Designing a minibinder against dihydroneopterin aldolase

This site on dihydroneopterin aldolase from Rhodospirillales posed a problem of mixed chemistry. A binder had to meet small polar side chains on a strand, a few nonpolar ones on helices and loops, and several flexible, positively charged ones, without burying a charge unpartnered. All structures and outcomes here were computed, so each effect describes a predicted interface that no experiment has confirmed.

Target sequence: MTSEKSAISGSQLTEQKLIVRDLTLSCNIGLTEEERLRPQRLKVNLELTLTPLPVLNDEIDETINYGILVKKVRNVCLQTKVKLLETLANDISETCFFDERIKAVHMRIEKLDRYPDVAGVGIEITRHRS

Starting binder, 90 residues: GLEALLDRVDALPEEYRRVLYSAVEGVHAARKRGKSPEQRREVLLEYAEDQIDDPEYRERGIELAEELFEALLEDMDRVVERVRERERQQ

Co-folded model of the target and the binder:
């Protein structure tokens, strides 16, 4: 059995995702400079599709460090001054590909405060490592 | 008081003020999700420790983060409202 197949007796690991749910933070984003000076709350949801890898020794290097992921996403959001959610999503996606085991990023980004009667409005994208 | 604390946060460079004010939103979200006071404090301190890297401001930024957390424990809704208002006014 090769290390590329996460096989255990009786079953095979065929899909593995790392998830971050409902990361909420304020972010400088918007079409005008005035909008960008007034931070908006965003909710970010991520699903990273991983190359399934066996965990044989209970060691941190056998998995993706989600603490690093959350730190990187926070950093991108805190430093951004982009106009469009699509651009922010691209920037977040690029930082999510920090480990070669990460094959794809699926994300949803929502503005929470844009309309008082709407819980969230935003975009949802998937990007694959090229 | 709260306003004096927020004045001191506002005296930080814009990037570090933003770190602390964004962390307040993270703490607010954690409270709504039922996280313990210890977990909520961890959110705030992680923001400060990870994102305030200038040695001139690092110690002061972490001290302000701790003071912000104490204020959030006393009256979360008031602190969140005041931070949002200050961010709207810049």
């Amino acid at each position: 059995m090769t290390s590329e197949k996460s096989a255990i007796s009786g079953s095979q690991l065929t899909e593995q995702k790392l998830i971050v749910r409902d990361l909420t933070l304020s972010c400088n984003i918007g079409l005008t400079e005035e909008e960008r000076l007034r931070p908006q709350r965003l909710k970010v949801n991520l699903e990273l599709t991983l190359t399934p890898l066996p965990v044989l020794n209970d060691e941190i290097d056998e998995t993706i460090n989600y603490g690093i992921l959350v730190k990187k996403v926070r950093n991108v959001c805190l430093q951004t001054k982009v106009k469009l959610l699509e651009t922010l999503a691209n920037d977040i996606s690029e930082t999510c590909f920090f480990d070669e085991r990460i094959k794809a990023v699926h994300m949803r980004i929502e503005k929470l405060d844009r309309y008082p009667d709407v819980a969230g409005v935003g975009i949802e994208i998937t990007r694959h490592r090229s | 008081g709260l306003e004096a604390l927020l004045d001191r946060v506002d005296a930080l460079p814009e990037e570090y003020r933003r770190v602390l004010y964004s962390a307040v939103e993270g703490v607010h979200a954690a409270r709504k999700r039922g996280k313990s006071p210890e977990q909520r404090r961890e959110v705030l301190l992680e923001y400060a420790e990870d994102q305030i890297d200038d040695p001139e401001y690092r110690e002061r930024g972490i001290e302000l983060a701790e003071e912000l957390f104490e204020a959030l424990l006393e009256d979360m809704d008031r602190v969140v409202e005041r931070v949002r208002e200050r961010e709207r006014q810049q």

In the starting model, binder helix 2 lay along the target strand bearing T24 and S26. Helix 3 faced the target helix bearing K71, R74, N75 and L78, and helix 5 reached target R38, P39 and R41. Each step edited the running best and was compared with it.

Step 1. E25→Q/D50→S scored far below the starting design. Binder E25, on helix 2, had rested against target R41, and D50, on helix 3, against target K71. Removing both negative charges may have reduced the attraction to this basic surface, but the variant had no reliable pose in which to check.

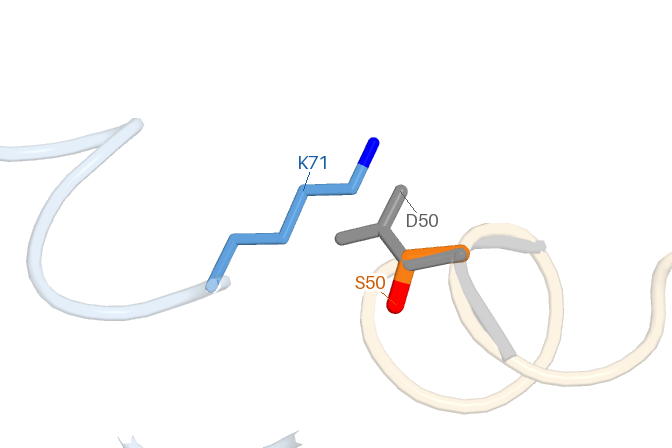
D50→S near target K71, overlaid on the earlier pose, with the old side chain gray, the new one orange and target residues blue. Each close-up shows one of several predicted models, with close polar atoms joined by dashes; the discussion ignores those that don't recur across predictions.

Step 2. Y47→F/D50→N also fell far below the starting design. On helix 3, Y47 had lain against target R74 and L78. The edits kept similar shapes while removing a hydroxyl and the charge beside target K71. The model could not place this variant with confidence, and neither edit could be blamed alone.

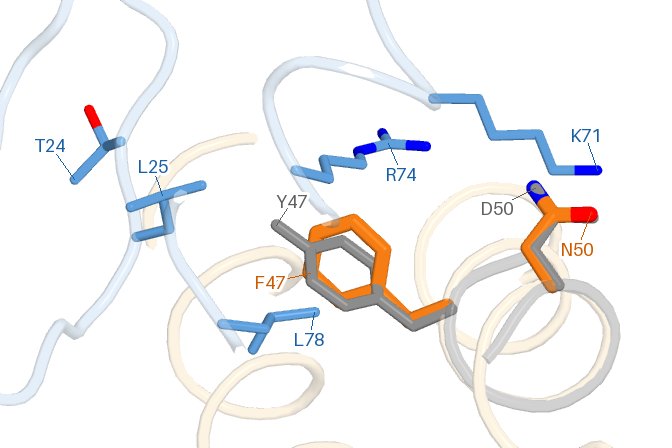
Y47→F/D50→N overlaid on the earlier pose, with target T24, L25, K71, R74 and L78.

Step 3. R18→K/R88→H scored about level with the starting design, which was kept. On helix 2, R18 had hydrogen-bonded to target S26 and touched N28 and P39, whereas lysine bonded to the backbone of target L78. On helix 5, H88 leaned on target R38 in place of a backbone hydrogen bond. These particular polar contacts seemed replaceable.

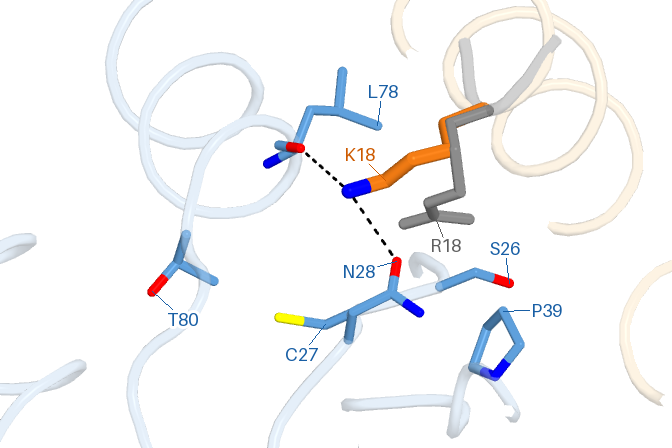
R18→K with target S26, N28, P39 and L78 among the residues drawn.

Step 4. R31→Y/L45→Q scored above the starting design and became the running best. Neither position, on helices 2 and 3 respectively, held a steady contact with the target before or after. Contacts therefore did not explain the gain, though an effect on the binder's own fold was possible.

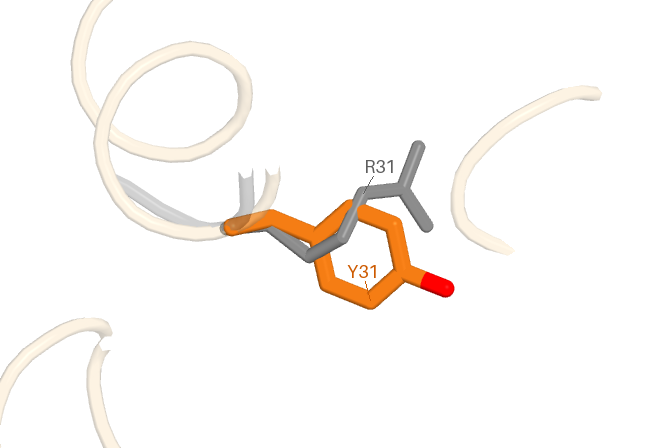
R31→Y, with no target residue close enough to be drawn.

Step 5. Q51→F/G61→A scored above the running best and was carried forward. On helix 3, Q51 had touched target N75 and L78, and phenylalanine extended this to K71 and R74. A ring plausibly suited the leucine and the hydrocarbon stems of those basic residues. Binder V19 also gained contact with L78. A61 lay away from the target but may have stiffened helix 4, so the credit could not be divided.

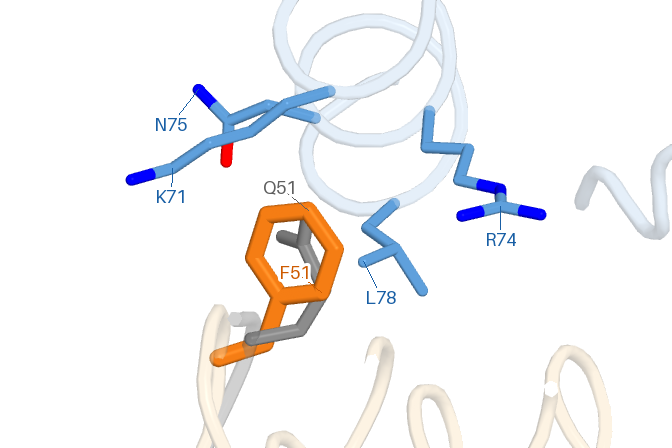
Q51→F with target K71, R74, N75 and L78.

Step 6. E25→S/D50→G left the score about unchanged and was not adopted. Binder E25 had by now formed a salt bridge with target R41. Serine only grazed that residue, and glycine hardly reached target K71. Neither acidic side chain was indispensable, then, and lost charge alone seemed too simple an account of steps 1 and 2.

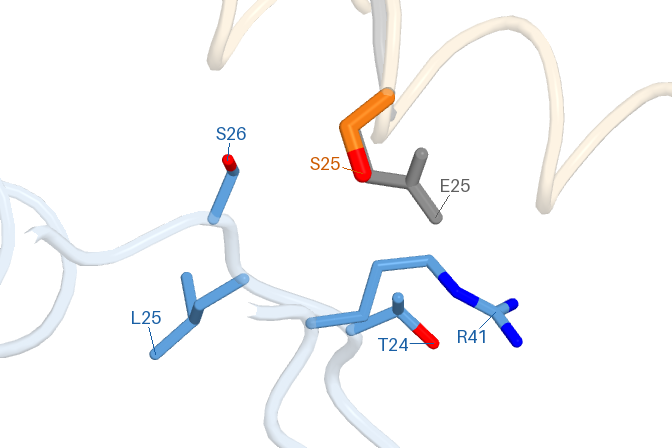
E25→S with target T24, L25, S26 and R41.

Step 7. R18→I/D50→S dropped far below the running best. Binder R18 had been hydrogen-bonding to target N28 and the backbone of L78 and T80, while isoleucine made only nonpolar contact with S26 and P39. S50 scarcely met target K71, and the salt bridge from binder E46 to target R74 disappeared. Either edit could have been responsible.

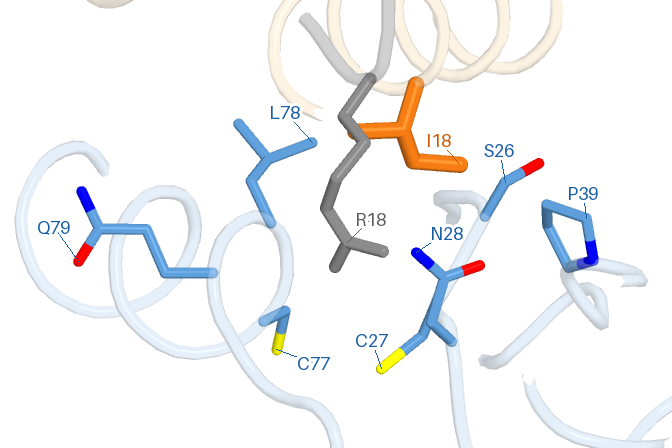
R18→I with target S26, N28, P39 and L78 among the residues drawn.

Step 8. E25→Q/D50→Q scored far below the running best. Q25 stayed against target R41 without the salt bridge, and Q50 gained a hydrogen bond to the backbone of target K71. Elsewhere, binder R18, V19 and S22 lost contacts, suggesting that helix 2 sat less well. The contacts did not explain why glutamines fared so much worse than serine and glycine.

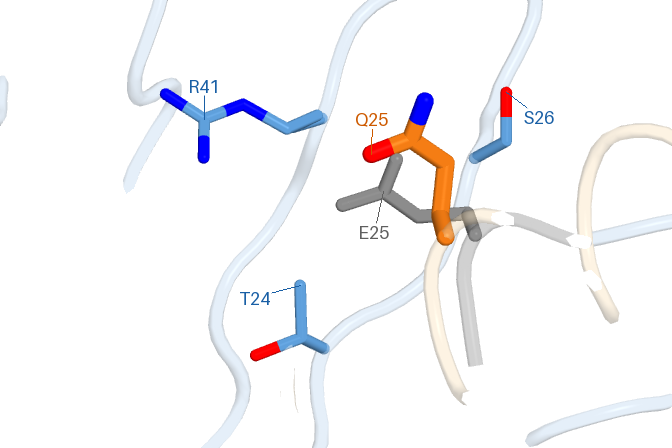
E25→Q with target T24, S26 and R41.

Step 9. K32→R/E46→Q made little difference to the score, and the running best stood. Position 32, on helix 2, still held a positive charge near target R41. On helix 3, the salt bridge from E46 to target R74 became a hydrogen bond, suggesting that a neutral polar partner could serve that arginine.

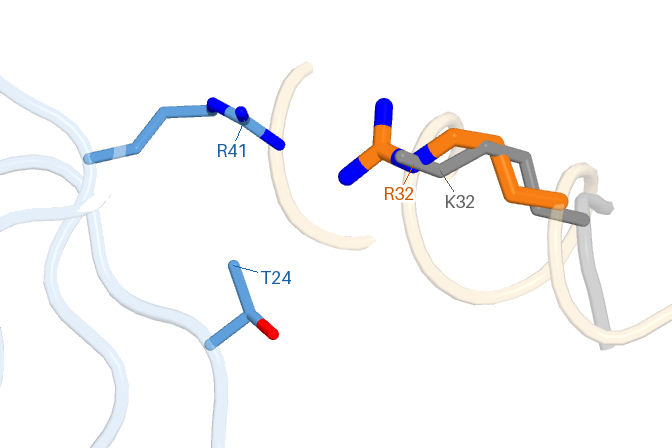
K32→R with target T24 and R41.

Step 10. A29→P/E46→L landed far below the running best. Proline sat closer against target T24 than alanine had, but it lacks the backbone hydrogen that a helix needs and may have distorted helix 2. Leucine only brushed target R74 and, unlike glutamate or glutamine, offered it no polar partner. Both were plausible costs.

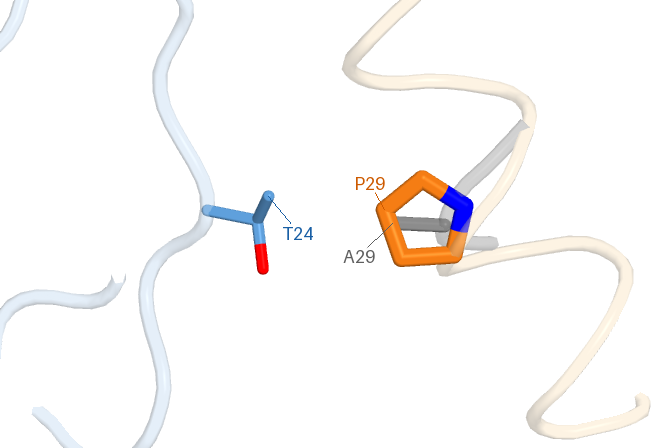
A29→P with target T24.

Step 11. E25→W/R33→A scored roughly even with the running best and was set aside. Tryptophan covered target S26 and R41 without the salt bridge. Alanine, on helix 2, gave up the hydrogen bonds from R33 to target T24 and the backbone of D22. Either those bonds mattered little or the large ring compensated.

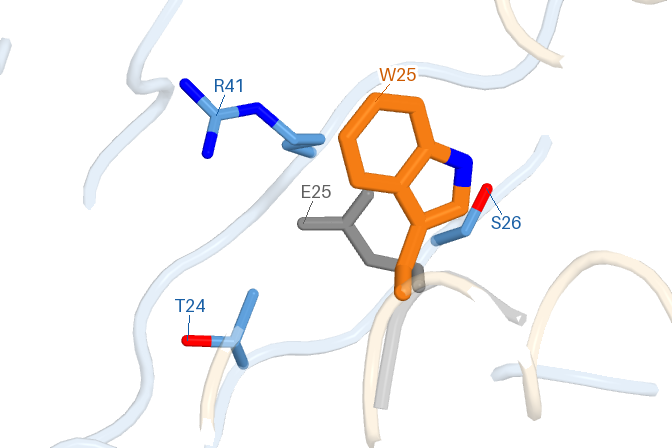
E25→W with target T24, S26 and R41.

Step 12. R18→F/E87→Q scored far above the running best and replaced it. F18 traded arginine's hydrogen bonds for contact with target S26, N28, P39 and L78, a broad ring apparently bridging the loop proline and the helix leucine. On helix 5, E87 had only skimmed target L37, whereas Q87 settled against P39, a nonpolar neighbor that may prefer an uncharged partner. Binder Y47 also regained contact with L78.

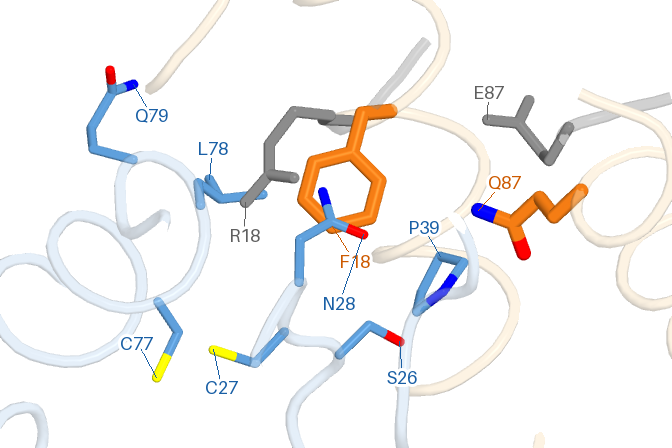
R18→F/E87→Q with target S26, N28, P39 and L78 among the residues drawn.

Step 13. K32→E/Q87→E came in below the running best. E32 made a new salt bridge with target R41, but E87 left target P39, and binder F18 lost its hold on S26, N28 and P39. The new charge pair apparently did not repay the loss around the proline.

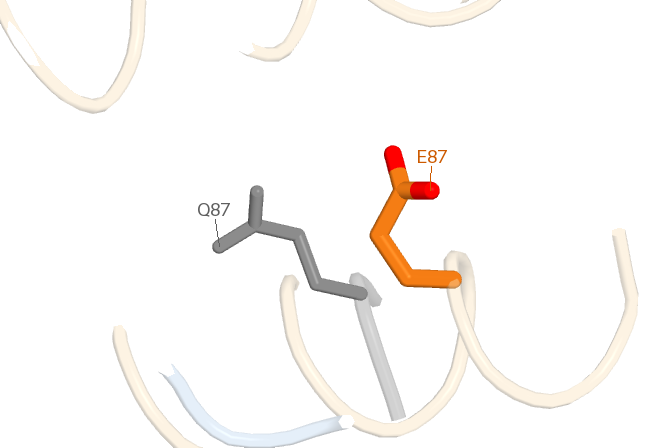
Q87→E, with the old binder overlaid on the new pose and no target residue close enough to be drawn.

Step 14. E3→D/F18→R scored below the running best. Position 3, on helix 1, had no stable contact with the target in either form. The restored arginine lost the ring's contacts and sat near target K81, a like charge. This supported a role for F18 in the gain at step 12, although the second edit prevented a clean test.

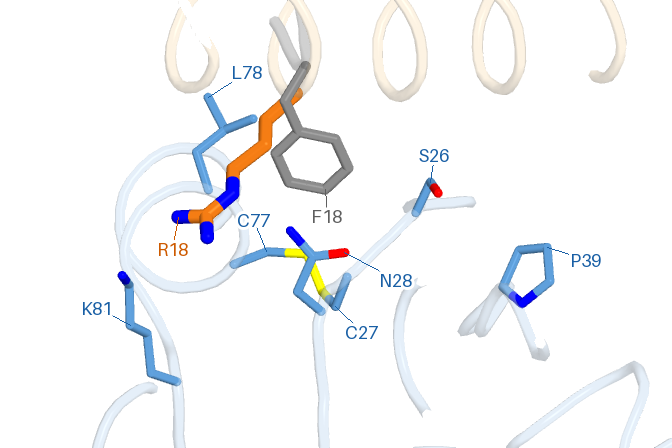
F18→R with target S26, P39, L78 and K81 among the residues drawn.

Step 15. E42→A/Q87→E fell far below the running best. Position 42, on helix 3, made no lasting target contact before or after. E87 again left target P39, only just reaching L37, and binder F18 and Y47 both came away from target L78. Both returns to glutamate had now accompanied a loosened F18, hinting that Q87 helped seat the ring.

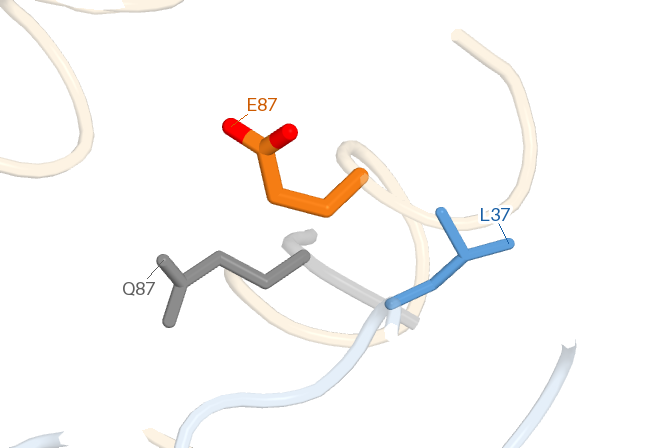
Q87→E near target L37, with the old binder overlaid on the new pose.

Step 16. V19→A/R84→L scored far below the running best. On helix 2, alanine nearly lost the contact that valine had made with target L78. On helix 5, leucine removed a like charge near target R41 and touched R38 instead. Binder F18 also slipped from target S26, N28 and P39, so any relief from repulsion was apparently outweighed.

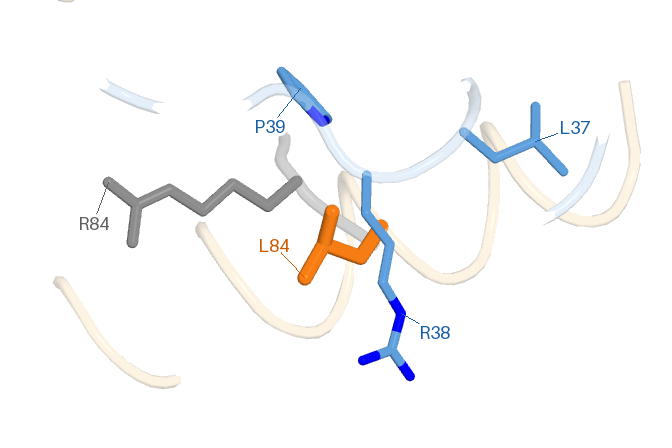
R84→L with target L37, R38 and P39, the old binder overlaid on the new pose.

The best design overall came from step 12 and carried R18→F/R31→Y/L45→Q/Q51→F/G61→A/E87→Q. It scored far above the start, with a confidently predicted interface.

Final binder: GLEALLDRVDALPEEYRFVLYSAVEGVHAAYKRGKSPEQRREVLQEYAEDFIDDPEYRERAIELAEELFEALLEDMDRVVERVRERQRQQ

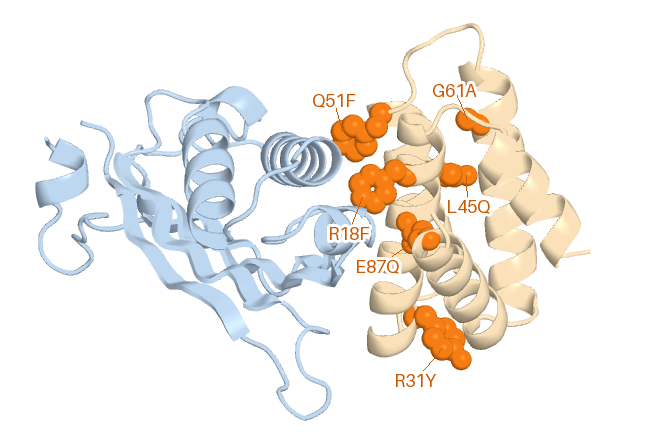
The whole final complex, with the target pale blue, the binder pale orange and side chains that differ from the start as orange spheres.

For this target, the predictions favored a nonpolar cluster around its L78, formed by binder F18, V19, Y47 and F51. They favored an aromatic ring at binder position 18 reaching target P39, another at 51 lying along target K71 and R74, and neutral glutamine at 87 beside P39. Binder position 46 appeared to need a polar partner for target R74, while 25 accepted serine or tryptophan and 33 accepted alanine. Y31, Q45 and A61 accompanied gains without steady target contacts.

The predictions disfavored variants with proline at binder position 29, leucine at 46 or 84, alanine at 19, glutamine at 25, or a return to glutamate at 87. Aspartate was the safest choice at 50, where only the variant with glycine matched it. Since edits always came in pairs, these preferences remained inferences, but broad contact over target L78 and P39 tracked the predicted gains better than added hydrogen bonds or salt bridges.